# Side-chain recognition between a nanobody and a DUF1667 protein

The target was a bacterial DUF1667 domain-containing protein.

Target sequence: MPERDIICIGCPMGCSLNVTVENGEVRSVRGNLCNRGVRYAHDEVTAPKRMVTSLIRVGDQGPPLSVRTDKPIDKALIFPCLDAIRQARVNLPVRRGDVVIERVLGTDVNIIATRDLG

Starting nanobody: QVQLQESGGGLVQAGGSLRLSCTTSGFTLDRVVLSWFRQAPGEEREFVGAISVPTDTLYYADSVKGRFTISRDNAKNTFYLQMNSLKTEDTAVYYCAALIISTGREKSKSYWGQGTQVTVSS

Structure prediction before any mutation:
């Protein structure tokens, strides 16, 4: 039976979970102290999502500007998302929170600037 | 102006193959990420795979890796999803999408097709 060890980040306790997975489904969860651990294991196995932070170039030769997703994006999209950020450019002026890529890869997630520049 | 149109969906038996097409217009295939997504009833839209243009870098979700292949034909403004070894869990509406990446004053933006149904029977 495939087993996975996952650290629950659903609460400050940080439980170490042992999760049994079969055919993409969670069969059991052990090590949780509360129901949040069970829900976290299900979400992590079935639909893992991550915040992405990166750097986008200002113009063709300009300095990098820090950016991030405005909410977690599907883990499967991280690398195509980074590829999109690498190809994109912004032009000054930029303010913190400005959308630099709208609905990246067709999702409801935007890529936003994390600081003002210029 | 920007348009994406899926075709090639239908009913197929498990273990079979199907090829989806996405015909594009209204933009140049330069600095774009072309993607396939799918959505089963009652579920969130799921990433299937993508091709980054012009590098032709390919990305696939783990659930389809080794079974599905993305390719494109610039002369026909079309990109494809070849689906082999189909399973009943592949049943979904399949959408193509394009993220058009801007280097000018316009923001990079995504556009969607209307979807095509794929049904895999046991």

The site centred on a target helix spanning A76 to Q87, the loop from A88 to N91, and a partly hydrophobic loop from I101 to G106. Initially, the nanobody's framework F47 and CDR2 Y59 lay against the helix, while CDR3 reached along both loops. Numbering is sequential along each chain and follows no antibody scheme.

All structures and binding outcomes here were computed, not measured. Each variant was made from the best design so far, the parent sequence, and its substitutions were kept only if it scored above that parent.

## 1. T103→S + S110→W

This variant scored far below the starting design and could not be placed reliably on the target. Binder T103 had rested on target R89, and binder S110 had hydrogen-bonded to the target backbone at R103, L105 and G106. Tryptophan was probably too bulky for that close approach.

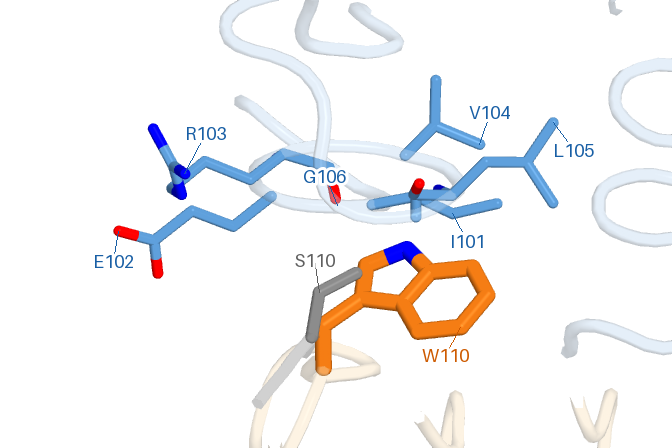
Binder S110→W is shown beside target I101 to G106, with the old side chain gray, the new one orange and the target blue. Dashes in these pictures mark polar contacts in a single prediction; the discussion ignores those that don't recur across predictions.

## 2. L99→E + K107→P + K109→R

Predicted affinity was lower. Binder E99 hydrogen-bonded to the backbone of target L105, but brought a charge to where leucine had covered target I101 and L105, possibly at a desolvation cost. Proline lost the lysine's bond to the target V99 backbone, while binder position 109 still only grazed target E102.

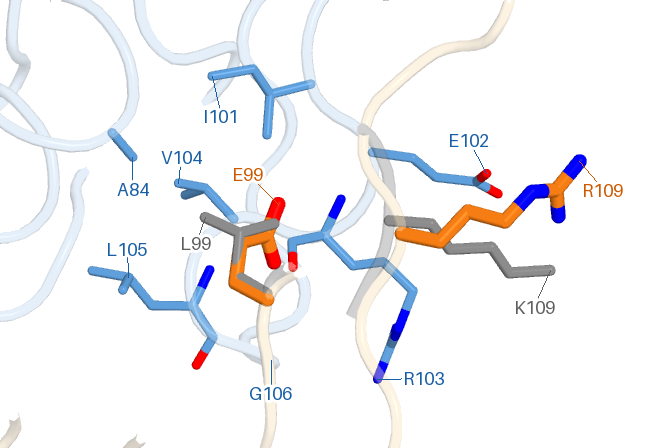
Binder L99→E + K109→R appear with target A84 and I101 to G106.

## 3. R31→N + K107→P

The variant scored level with the parent sequence and was not kept. Asparagine removed a positive charge near target R89, but hydrogen bonds to the target backbone at Q87 and V99 disappeared, and proline settled against target V100. Gains and losses may have cancelled.

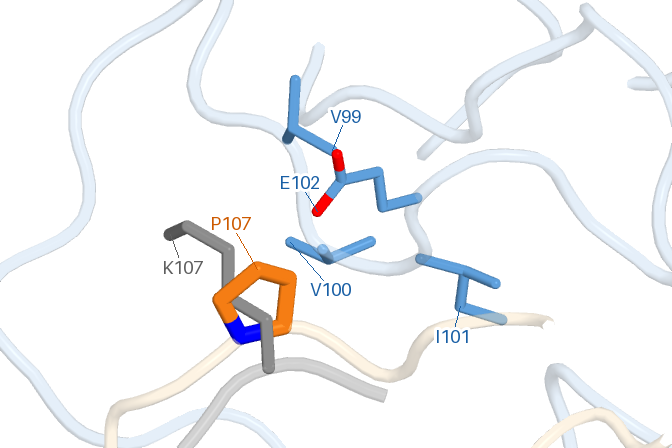
Binder K107→P is shown with target V99 to E102.

## 4. T55→R + K109→Y

These substitutions were predicted to strengthen binding, and both were carried forward. Binder Y109 laid its ring against target E102, which lysine had only brushed. Binder position 55 made no lasting contact before or after, so tyrosine is the more visible explanation, although it was not tested alone.

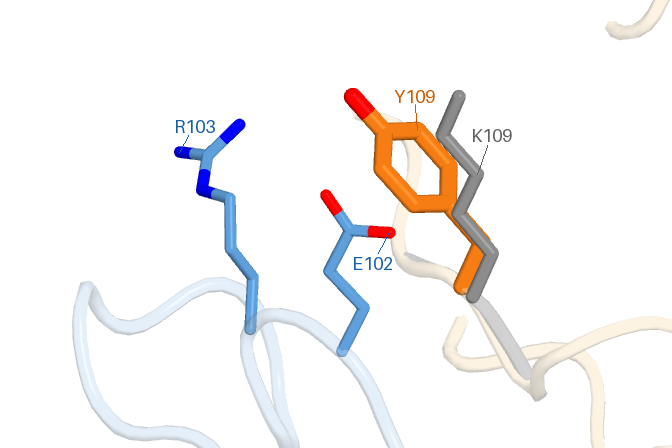
Binder K109→Y appears beside target E102 and R103.

## 5. V33→F + L99→F + E106→Y

This variant scored above the parent sequence and replaced it. In CDR1, F33 kept valine's contact with target L105 and also reached P80, D83 and A84 on the helix. In CDR3, F99 added target V104, while Y106 met target V90 and bonded to the N91 backbone, where glutamate had lacked a steady partner. Together, the rings apparently outweighed the contacts lost by binder S108 and Y109.

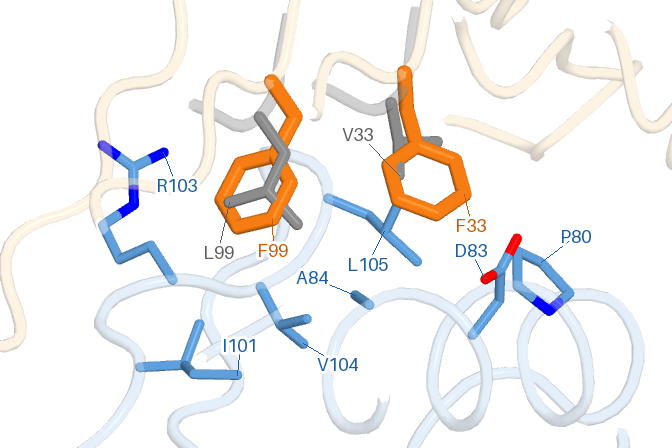
Binder V33→F + L99→F are drawn with target residues including P80, D83, A84, V104 and L105.

## 6. I100→V + I101→F

Predicted affinity was higher, and both substitutions joined the parent sequence. Binder F101 covered target A84, Q87 and A88, as isoleucine had, while binder position 100 stayed out of contact. Binder R105 newly engaged target Q87 and A88, suggesting that CDR3 had seated better, although binder S52 lost its bond to target D83.

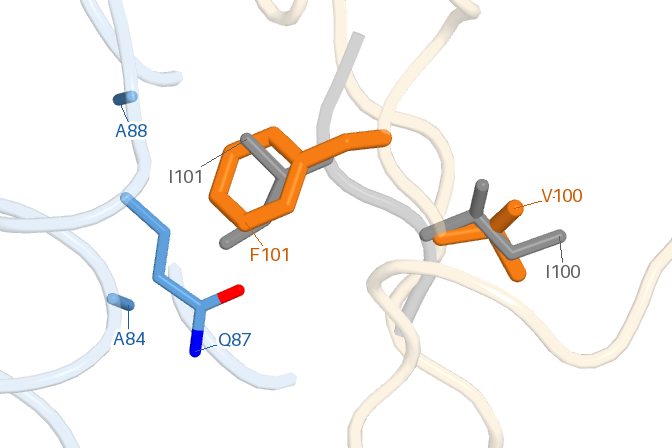
Binder I100→V + I101→F appear with target A84, Q87 and A88.

## 7. R55→W + F99→W

The pair was predicted to weaken binding greatly. Binder W55 reached target Q87, and binder W99 touched more of the site than phenylalanine had, even bonding to the target R103 backbone. However, binder R105 released target Q87 and A88. The added bulk may have unseated that part of CDR3.

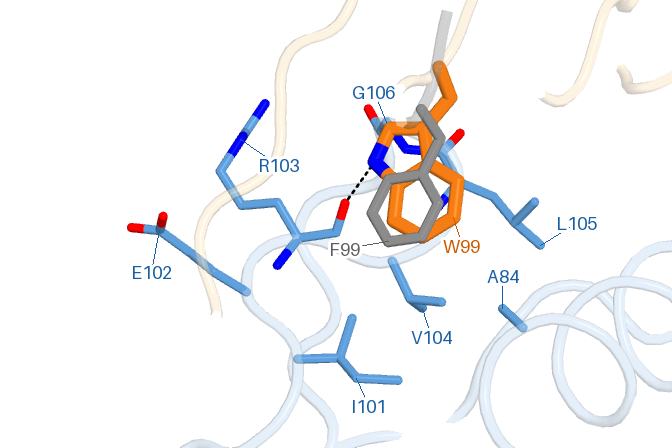
Binder F99→W is shown among target A84 and I101 to G106.

## 8. F33→K + F99→W

Predicted affinity was much lower, and no dependable binding mode emerged. Both binder phenylalanines had leaned on target L105. Placing a charge and a larger ring at that hydrophobic centre probably disrupted the fit.

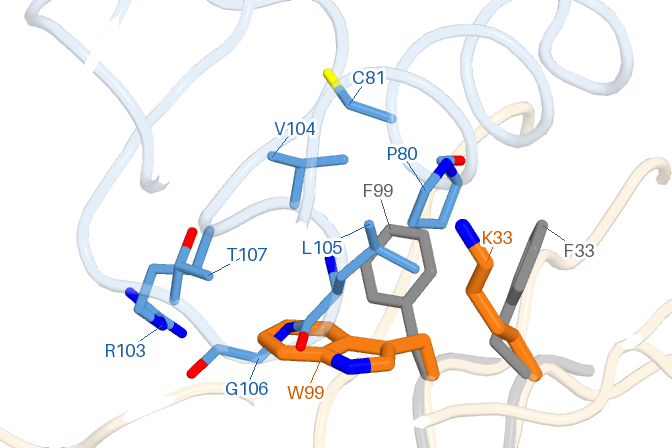
Binder F33→K + F99→W are overlaid on the parent's pose, beside target P80, C81 and R103 to T107.

## 9. Y59→M + Y106→D

This variant scored below the parent sequence. Binder Y59 had spanned target F79, P80 and D83, hydrogen-bonding to the last, whereas methionine retained only P80. Aspartate lost binder Y106's hold on target G59 and R89 to N91. The nanobody shifted, as though the tyrosines had helped fix its orientation.

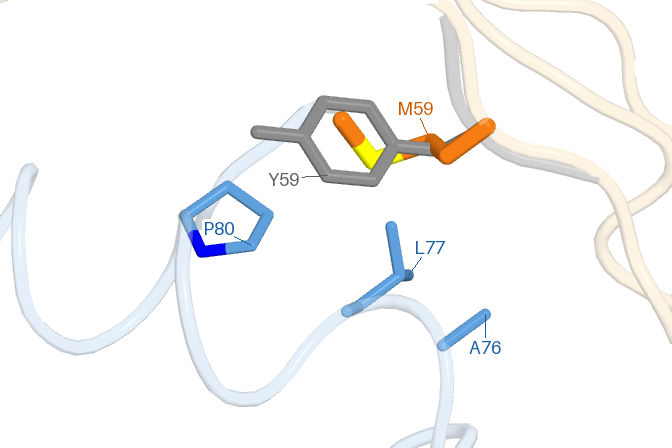
Binder Y59→M appears with target A76, L77 and P80, the parent overlaid on the new pose.

## 10. R105→H + Y106→E

Binding was predicted to weaken sharply. Binder R105 had lain along target Q87 to R89 and bonded to their backbone, despite the like charge of R89. Histidine touched only target N91, and glutamate kept none of the tyrosine's contacts, leaving this loop largely uncovered.

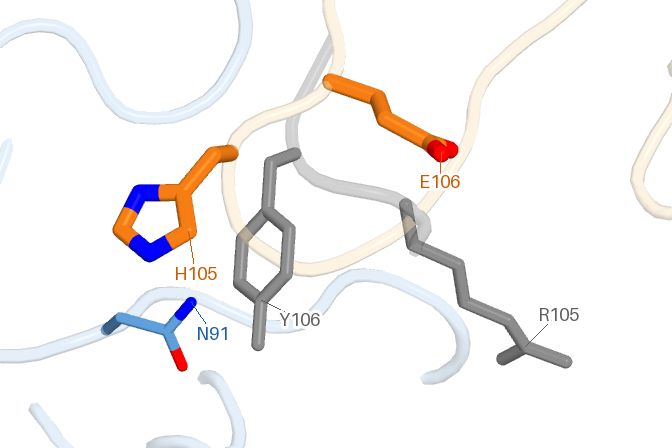
Binder R105→H + Y106→E appear near target N91, the parent overlaid on the new pose.

## 11. Y59→N + F101→Y + R105→Q

Predicted affinity was lower than the parent's. Binder N59 kept only target P80, binder Y101 lost target A88, and binder Q105 found no stable partner. The nanobody moved, drawing its F33 off target D83 and A84. Any of the substitutions could have contributed.

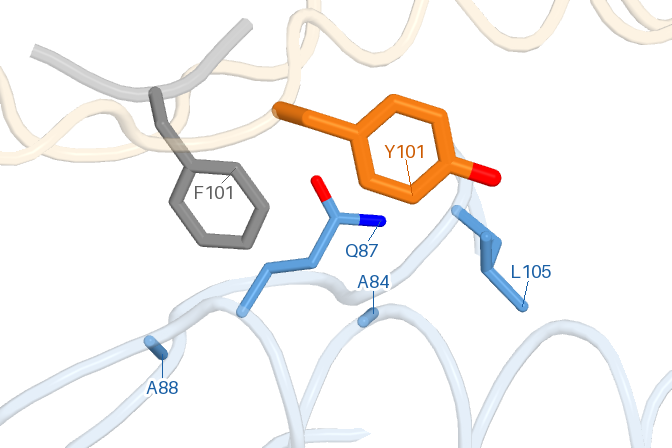
Binder F101→Y is drawn with target A84, Q87, A88 and L105.

## 12. R55→G + Y106→T

The variant scored far below the parent sequence. Binder position 55 remained out of contact, while threonine left the tyrosine's site and merely skimmed target V100, probably for lack of reach. The salt bridge between binder E44 and target K49 also vanished, as did binder R105's hold on target Q87.

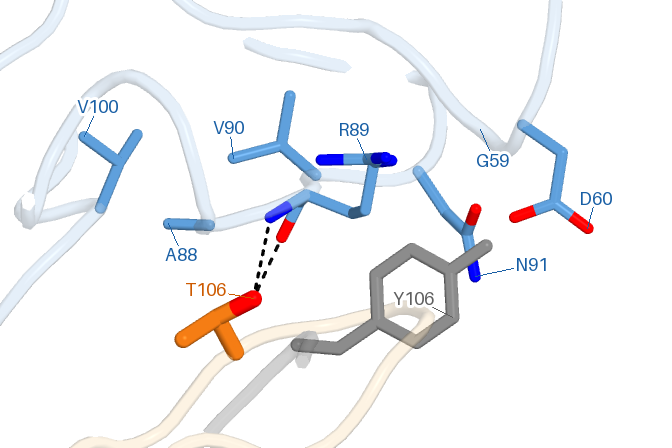
Binder Y106→T appears with target G59, D60, A88 to N91 and V100.

## 13. G104→Y + S110→Q

These substitutions were predicted to weaken binding markedly. Binder Y104 found no steady contact where glycine had grazed target R89. Glutamine exchanged serine's bond to the target G106 backbone for bonds at E102 and R103. Binder F99 left target V104 and binder R105 left target Q87, suggesting that the larger residues displaced CDR3.

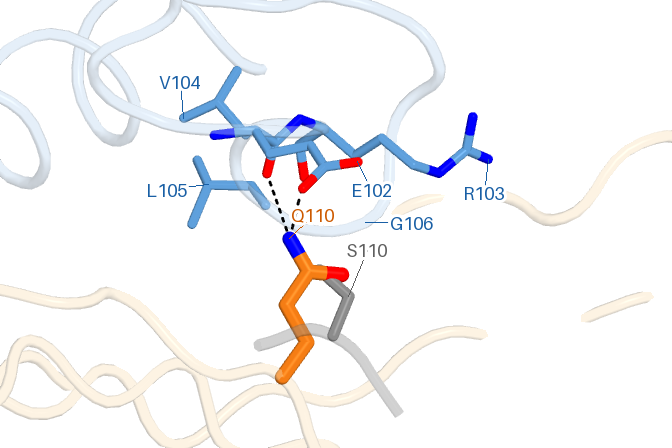
Binder S110→Q is shown beside target E102 to G106.

## 14. F99→L + G104→R

Predicted affinity was far lower. Leucine touched target I101 instead of V104 and L105, and binder R104 gained no lasting partner. Its neighbour R105 again released target Q87 and A88, so both a smaller hydrophobic surface and the loss of glycine's flexibility may have mattered.

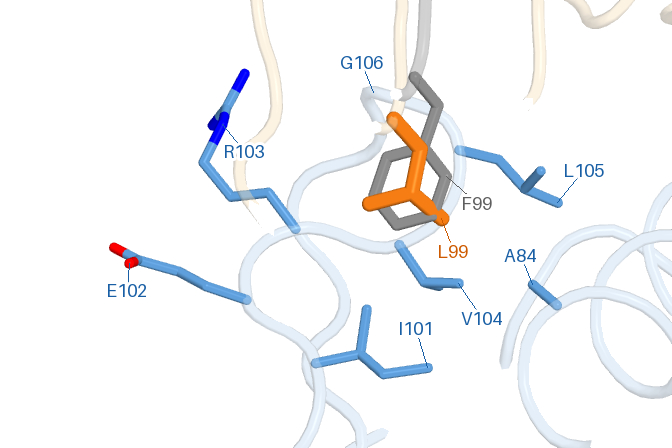
Binder F99→L appears with target A84 and I101 to G106.

## 15. S52→N + F99→M

This pair scored below the parent sequence. Binder N52 hydrogen-bonded to target D83 and Q87, which serine had scarcely reached, and methionine kept target V104 and L105 while adding A84. These local contacts do not explain the decline, but binder R105's withdrawal from target Q87 and A88 might.

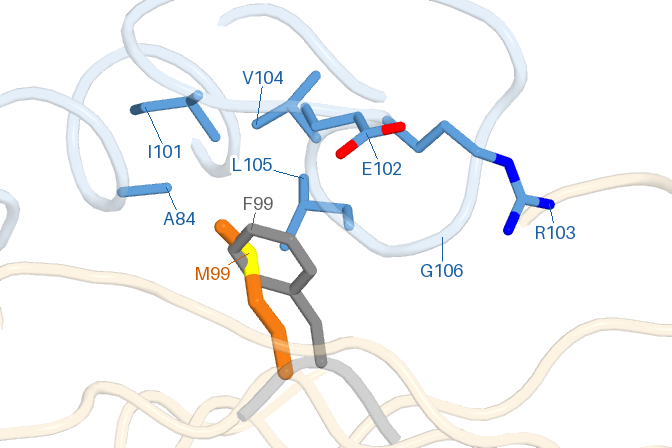
Binder F99→M is drawn among target A84 and I101 to G106.

## 16. S52→G + F99→L + Y106→R

Together these were predicted to weaken binding severely. Binder position 52 had little contact to lose, but leucine again gave up target V104 and L105, and arginine replaced none of the tyrosine's packing. The nanobody shifted, plausibly because both aromatic anchors were gone.

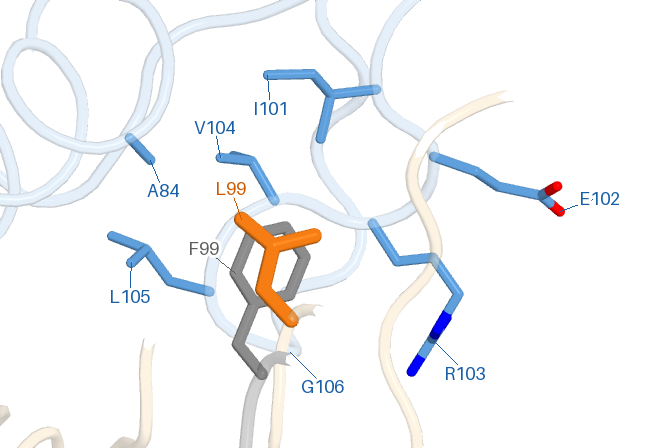
Binder F99→L is shown against target A84 and I101 to G106.

## 17. Y106→Q + S110→W

The variant scored far below the parent sequence, and its position on the target was uncertain. It lacked both the ring that had covered target R89 to N91 and the serine bonded to the target G106 backbone. As in variant 1, tryptophan may have crowded the interface.

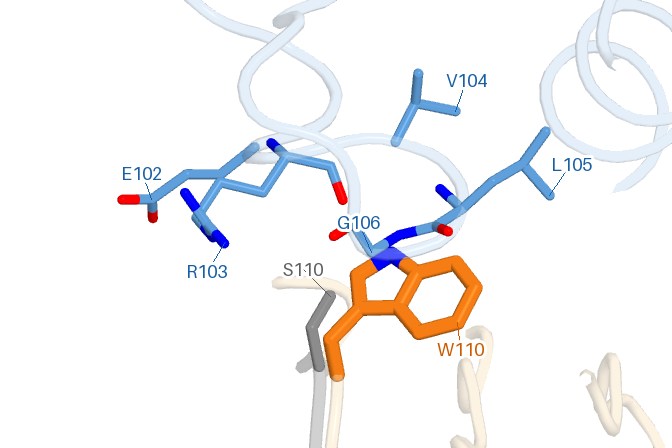
Binder S110→W appears beside target E102 to G106.

## What the target favored

The best design was variant 6, which carried V33→F + T55→R + L99→F + I100→V + I101→F + E106→Y + K109→Y. Its predicted affinity was far higher than the starting design's, and its interface was modelled with confidence.

Final sequence: QVQLQESGGGLVQAGGSLRLSCTTSGFTLDRVFLSWFRQAPGEEREFVGAISVPRDTLYYADSVKGRFTISRDNAKNTFYLQMNSLKTEDTAVYYCAAFVFSTGRYKSYSYWGQGTQVTVSS

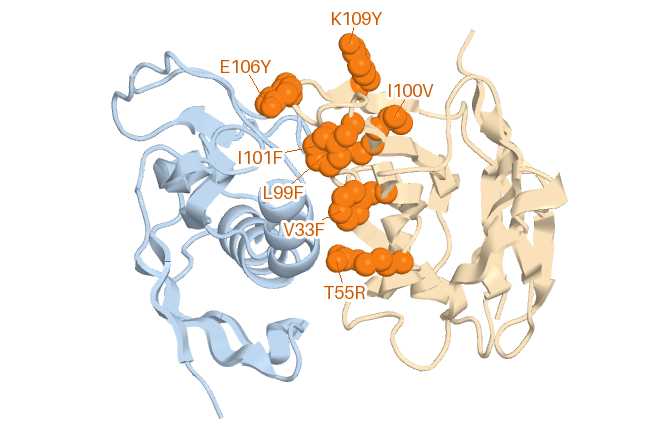
The final complex shows the target in pale blue and the binder in pale orange, with substituted side chains as orange spheres.

Because substitutions always came in groups, individual preferences remain inferences. The predictions favored aromatic binder residues across the site: F33 and F99 around target L105, F101 over target A84, Q87 and A88, and Y106 against target G59 and R89 to N91. Binder F47 and Y59 held the helix, with Y59 bonding to target D83. Binder E44 paired with target K49, and binder W112 rested on target G106.

Within CDR3, the predictions also favored a flexible G104, a small hydrogen-bonding S110, and R105 lying along target Q87 to R89. They disfavored variants with charge at binder positions 33 or 99, tryptophan at 99, larger residues at 104 or 110, or loss of tyrosine at 59 or 106. New contacts elsewhere did not rescue any variant in which binder R105 had let go of target Q87.